The surface that the binder covered on molybdenum cofactor biosynthesis protein B, from Chloroflexota, comprised an exposed strand edge, the helices flanking it and nearby loops bearing charged residues. The binder was a 66-residue minibinder. All structures and effects on binding described here came from computation, not from measurement.

Target sequence: MAIRFAILTVSDRSFHGQREDKAGPALVEAVRDQGWQVVDQGVVPDDFAAIRAVLEAWSDREDVDIILTTGGTGFAPRDITPEATRSVIEREAPGLAEAMRAASLRITPHAMLSRAVAGIRGRTLIVNLPGSPKAAVENFAVIVPVLPHAVQLLREAPDAEQGHAHHGPDHAR

Starting binder: QSSSDDYELVLVKIKLKSGRVLYDTGYYDPDEGVVEFEDAKTGESVIISIEELRNEPDVAGVEIIA

The binder's second strand paired with the target's edge, Val21 and Tyr23 making backbone hydrogen bonds to target Val43. On one side, binder Leu11 and Tyr23 met the target helix carrying Val54 and Trp58. On the other, binder Arg20, Leu22 and Asp24 gathered around target Phe15. Each trial made substitutions in the template, meaning the best binder so far.

With L11T and R20K, the first trial, the binder was predicted to bind far less avidly. Its Leu11 had rested on target Ala53 and Val54, and its Arg20 had hydrogen-bonded to the backbone of target Ser14 and Phe15. The variant could not be placed reliably, so the cause was uncertain, but threonine offers less nonpolar reach than leucine, and lysine lacks arginine's broad array of donors.

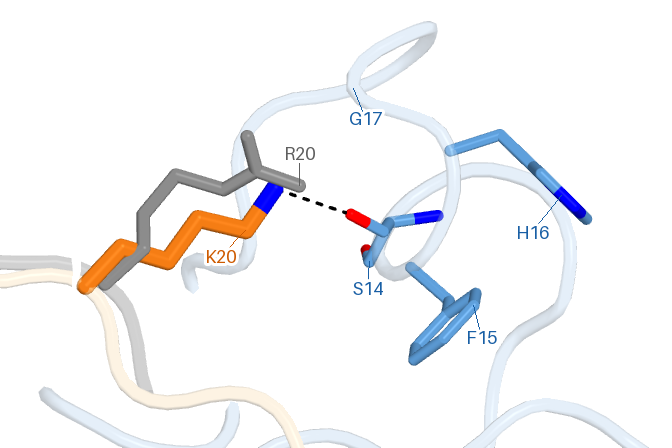
R20K near target Ser14, Phe15 and His16, with the old side chain gray, the new one orange and target residues blue. Throughout, dashed lines are the polar contacts of just the one model drawn; some don't hold up in repeat predictions, and the text doesn't count them.

Predicted engagement of the target by the K13S and A40R variant waned. Binder Ser13 gave up the lysine's salt bridge to target Asp40. Binder Arg40 gained one to target Asp47, where alanine had only packed, but brought positive charge close to target Arg78. The hydrogen bond from binder Tyr23 to target Trp58 also disappeared, and the new bridge apparently did not cover these costs.

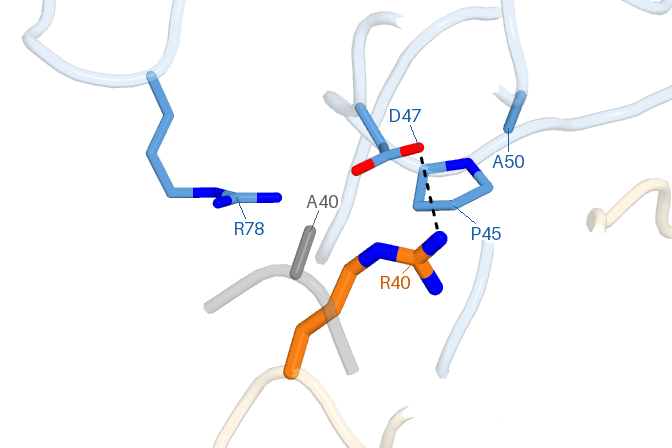
A40R beside target Pro45, Asp47, Ala50 and Arg78.

With the template as the baseline, L11W and T25N lowered computed affinity sharply. No trustworthy pose emerged. Tryptophan may have been too bulky for the leucine's place against target Ala53 and Val54, although the asparagine, replacing a threonine that only grazed target Ala49, Ala50 and their neighbours, could also have contributed.

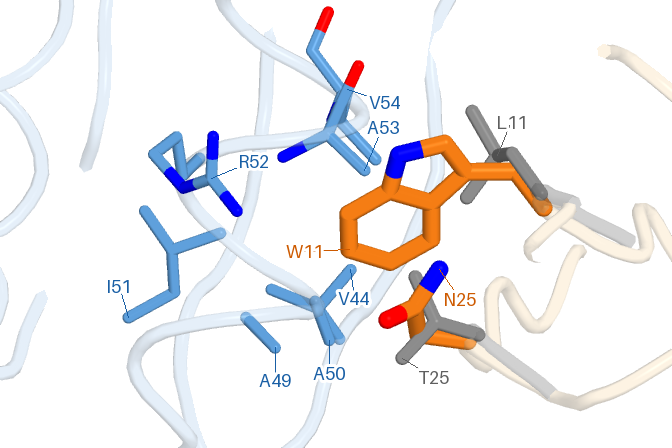
L11W and T25N laid onto the template's pose, near target Ala49, Ala50, Ala53 and Val54.

The model suggested that R20N and Y23T severely hindered recognition of the target. Binder Tyr23 had covered target Gly42, Val54 and Trp58 and hydrogen-bonded to Asp40 and Trp58. Threonine probably could not fill that space, nor asparagine reach the target backbone as arginine had, but there was no dependable complex in which to check either idea.

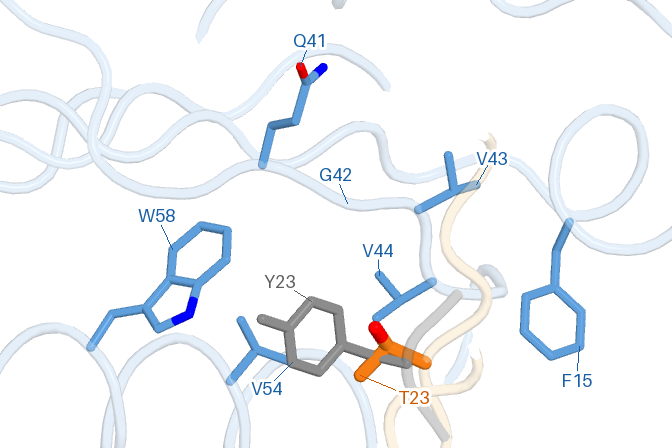
Y23T laid onto the template's pose, near target Gly42, Val43, Val54 and Trp58.

For L11D and D24F, the direction of predicted binding was steeply downward. The variant's placement was unresolved. Aspartate would have put a charge against nonpolar target Ala53 and Val54, a plausible penalty, while phenylalanine might have crowded target Phe15, which binder Asp24 had touched.

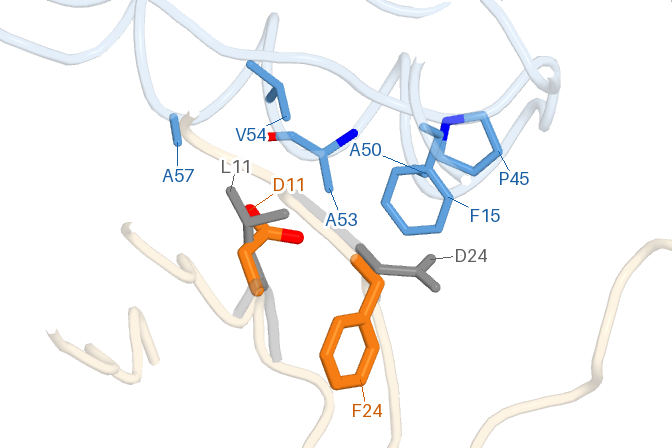
L11D and D24F laid onto the template's pose, near target Phe15, Pro45, Ala53 and Val54.

Swapping in Y23W and D24N gave a stronger predicted binder. Its Trp23 surrendered tyrosine's hydrogen bonds to target Asp40 and Trp58, but kept the strand pairing, extended its packing to target Asp40 and Val44, and hydrogen-bonded to the backbone of target Gln41. Binder Asn24 stayed against target Phe15 while removing a negative charge near target Asp47. Broader packing and reduced repulsion could both have helped, and both substitutions entered the template.

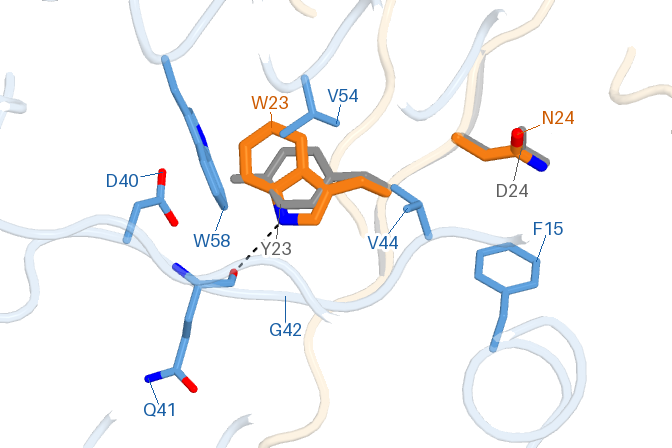
Y23W and D24N with target Phe15, Asp40, Gln41, Val44, Val54 and Trp58.

Engagement by the W23Y and E36D variant weakened in the calculation. Tyrosine recovered its earlier hydrogen bonds but lost the indole's additional contacts, and binder Ala40 left target Asp47. Binder position 36 made no lasting contact in either form, which suggested that tryptophan had contributed to the preceding gain.

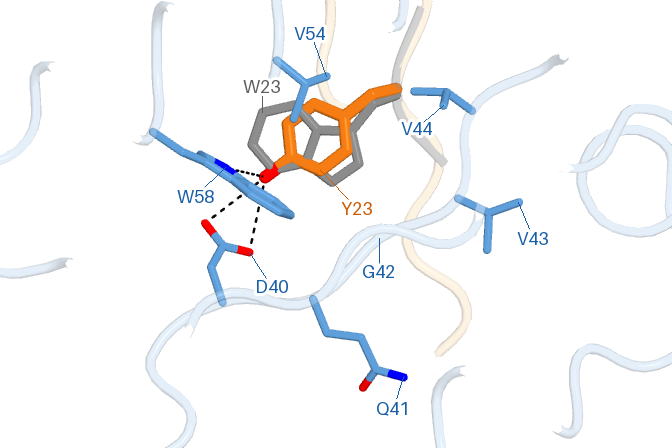
W23Y among target Asp40, Gly42, Val54 and Trp58.

Relative to the template, T25V and A40S raised predicted affinity. Where binder Thr25 had merely brushed the helix, valine, similar in shape but with a methyl in place of the hydroxyl, settled on target Ala49 and Ala50. Binder Ser40 exchanged alanine's packing on target Asp47 for hydrogen bonds to target Asp47 and Arg78. Each seemed to match the polarity of its surroundings better, and the pair was carried forward.

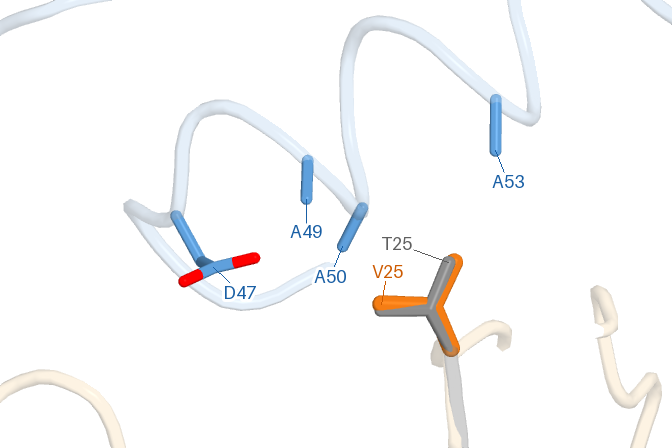
T25V facing target Asp47, Ala49, Ala50 and Ala53.

Modelling indicated that V21L and D39L hindered recognition. Binder Leu21 preserved the strand pairing but lay against target Gln41 instead of Gly42, and binder Leu39 lost the aspartate's faint touch on target His16. Although binder Val25 reached target Ala53, a hydrogen bond from binder Ser40 to target Asp47 was lost, so some of the cost may have been indirect.

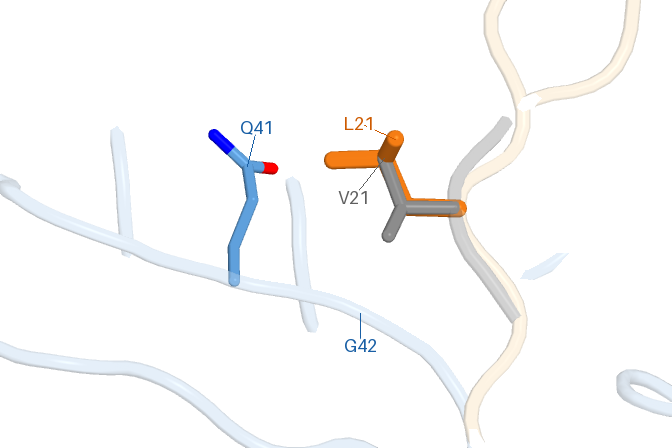
V21L beside target Gln41 and Gly42.

For P30A and K41A, predicted binding moved in neither direction to speak of, and the template was retained. Binder position 30 had no stable contact before or after, while Ala41 leaned on target Arg78 as lysine had. The lysine's charge therefore seemed dispensable in this setting.

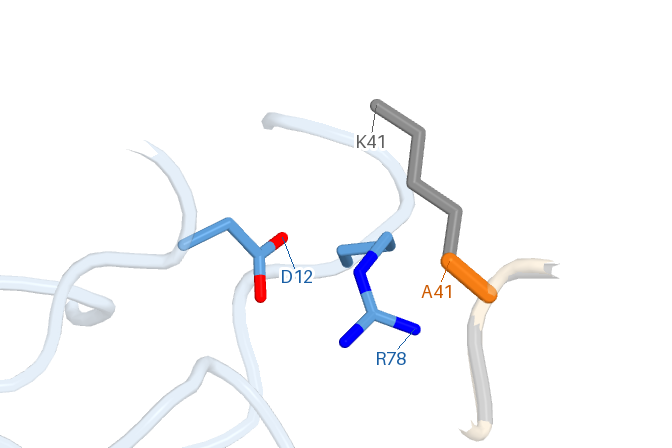
K41A with target Asp12 and Arg78.

Swapping in K13R and N24Q left a design expected to bind much like the template, and neither was kept. Binder Arg13 maintained the salt bridge to target Asp40, and binder Gln24 still touched target Phe15. Both positions apparently tolerated a longer side chain of similar chemistry.

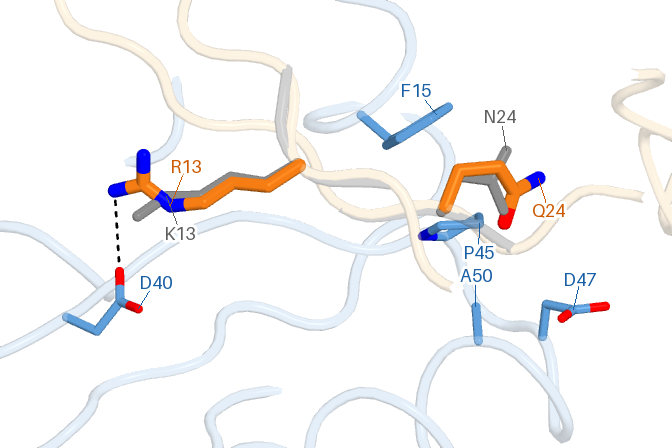
N24Q and K13R with target Phe15, Asp40, Pro45 and Asp47.

With L22M and W23F, the binder was predicted to hold the target about as before, so the template stood. Methionine took over leucine's contact with target Phe15. Phenylalanine still covered target Gly42, Val44, Val54 and Trp58, but lost the Asp40 contact and the Gln41 hydrogen bond, while binder Val21 gained packing on target Gln41. Aromatic coverage may thus have mattered more than the indole's hydrogen bond. Tyrosine's poorer showing could have reflected the cost of burying its hydroxyl.

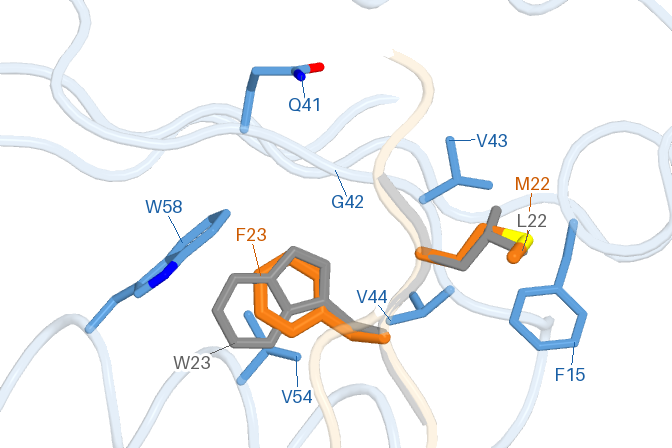
W23F and L22M with target Phe15, Gly42, Val44, Val54 and Trp58.

Computed engagement by the V21I and V46T variant intensified, and it became the template. Binder Ile21 spanned both Gln41 and Gly42 of the target, where the template's valine had packed only on Gly42. Binder position 46 remained without a steady contact, making isoleucine the likelier contributor, though it was not tested alone. Elsewhere, binder Val25 gained target Ala53, and binder Asp39 formed a salt bridge to target Arg78 while approaching the like-charged Asp47. Binder Ser40 and Lys41 let go of that arginine, and binder Trp23 of target Val44.

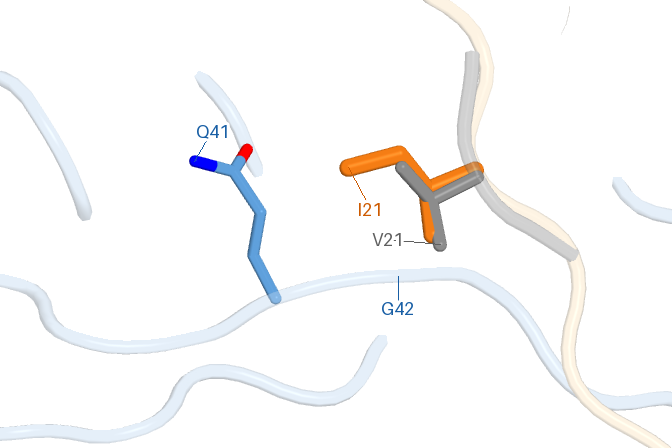
V21I beside target Gln41 and Gly42.

Against this template, L11K and S40T lowered predicted affinity. Binder Lys11 touched target Ala53 and Ala57, abandoning leucine's contact with Val54. Binder Thr40 kept serine's hydrogen bonds to target Asp47 but not the one to the backbone of target Ala49. Binder Arg20 also lost its bond to target Phe15, and binder Trp23 its contact with target Asp40, so the penalty may have been spread across the interface.

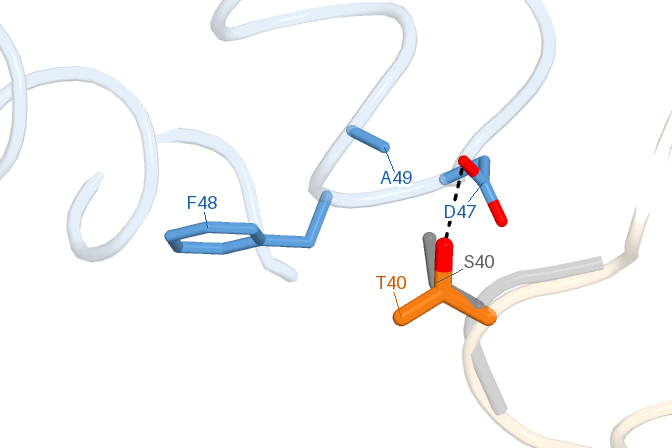
S40T near target Asp47, Phe48 and Ala49.

The model suggested that R20Y and E38D impaired recognition. Binder Tyr20 hydrogen-bonded to target Glu20 instead of the backbone of target Ser14 and Phe15, probably a poor exchange. Binder position 38 only skimmed target Asp47 either way, but its neighbours shifted, with binder Ser40 and Lys41 regaining target Arg78 as binder Asp39 lost its salt bridge.

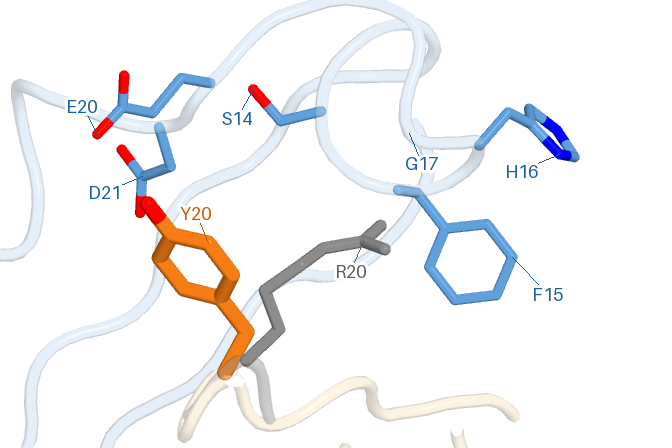
R20Y with target Ser14, Phe15 and Glu20.

For R20I and S40A, predicted binding went downward. Binder Ile20 found no lasting partner, and binder Ala40 scarcely reached target Asp47, where serine had hydrogen-bonded to both that residue and the backbone of target Ala49. Binder Trp23 regained target Val44, but this apparently could not make up for the polar contacts lost at both sites.

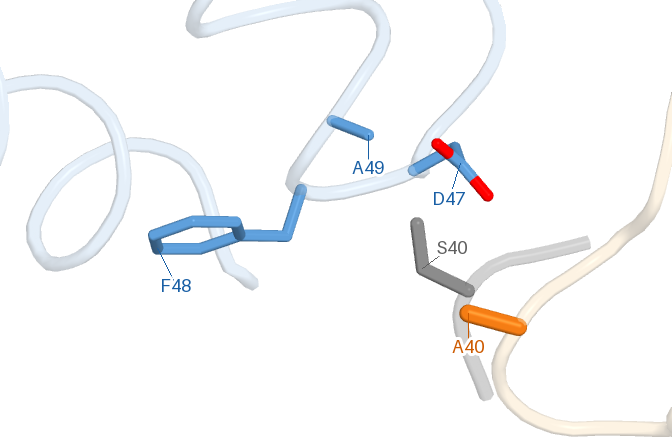
S40A near target Asp47, Phe48 and Ala49.

Swapping in N24I and V25I produced a weaker binder in the prediction. The direct contacts did not explain it, since binder position 24 still met target Phe15 and position 25 still met target Ala49, Ala50 and Ala53. Added bulk may have nudged nearby residues, as binder Asp39 lost its bridge to target Arg78 and binder Ser40 traded its backbone hydrogen bond to target Asp47 for a bond to that arginine.

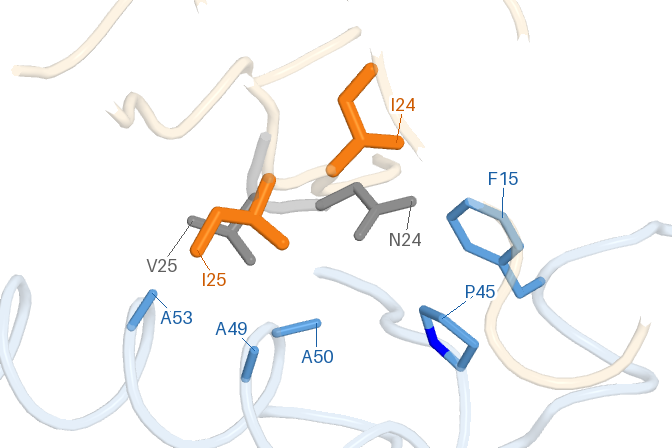
V25I and N24I with target Phe15, Pro45, Ala49, Ala50 and Ala53.

With L11M and K41E, the binder was expected to bind less avidly. Methionine kept leucine's contacts and added target Ala57, while glutamate replaced lysine's hydrogen bond to the backbone of target Pro77 with a salt bridge to target Arg78. As in the L11K trial, however, binder Arg20 lost its bond to target Phe15 and binder Trp23 its contact with target Asp40. A longer side chain at binder position 11 may have disturbed the seating of the adjacent strand.

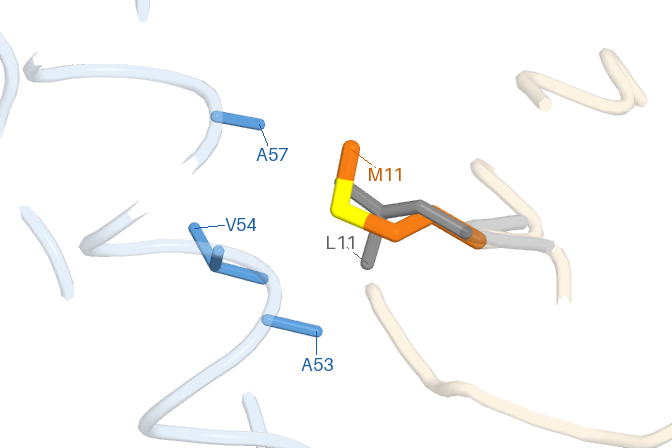
L11M against target Ala53, Val54 and Ala57.

The best design overall came from the V21I and V46T trial and also carried Y23W, D24N, T25V and A40S. It was predicted to bind far better than the starting design, with a confidently modelled interface.

Final binder: QSSSDDYELVLVKIKLKSGRILWNVGYYDPDEGVVEFEDSKTGESTIISIEELRNEPDVAGVEIIA

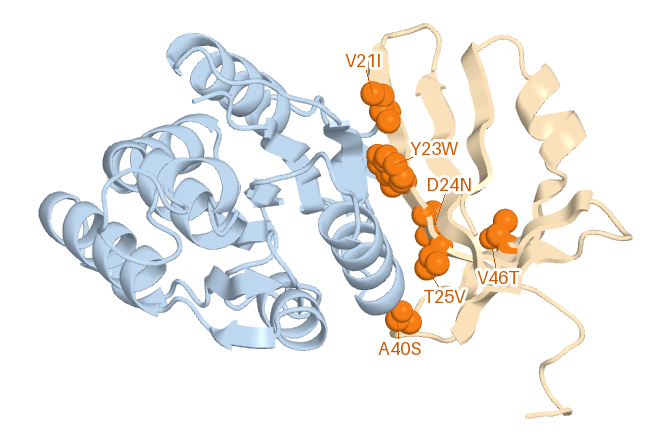
The whole final complex, with the target pale blue, the binder pale orange and side chains that differ from the start as orange spheres.

What the predictions favored on this target was a strand paired with its Val43 through binder positions 21 and 23. Isoleucine suited position 21, over target Gln41 and Gly42, and position 23 called for an aromatic ring against target Val54 and Trp58, preferably tryptophan or phenylalanine. Binder Leu11 and Val25 supplied moderately sized nonpolar groups for the alanine-rich helix face. Target Phe15 was well served by leucine or methionine at binder position 22 and a neutral amide at 24.

Around that core, the predictions favored binder Arg20 for the backbone of target Ser14 and Phe15, a positive charge at binder position 13 for target Asp40, and binder Ser40 for target Asp47 and Ala49. Because substitutions came in pairs, these individual preferences remained inferences. The changes to avoid appeared to be replacing binder Leu11 or Arg20, removing the ring at 23 or the charge at 13, putting bulky hydrophobic groups at 24, and enlarging Ser40 or taking away its hydroxyl.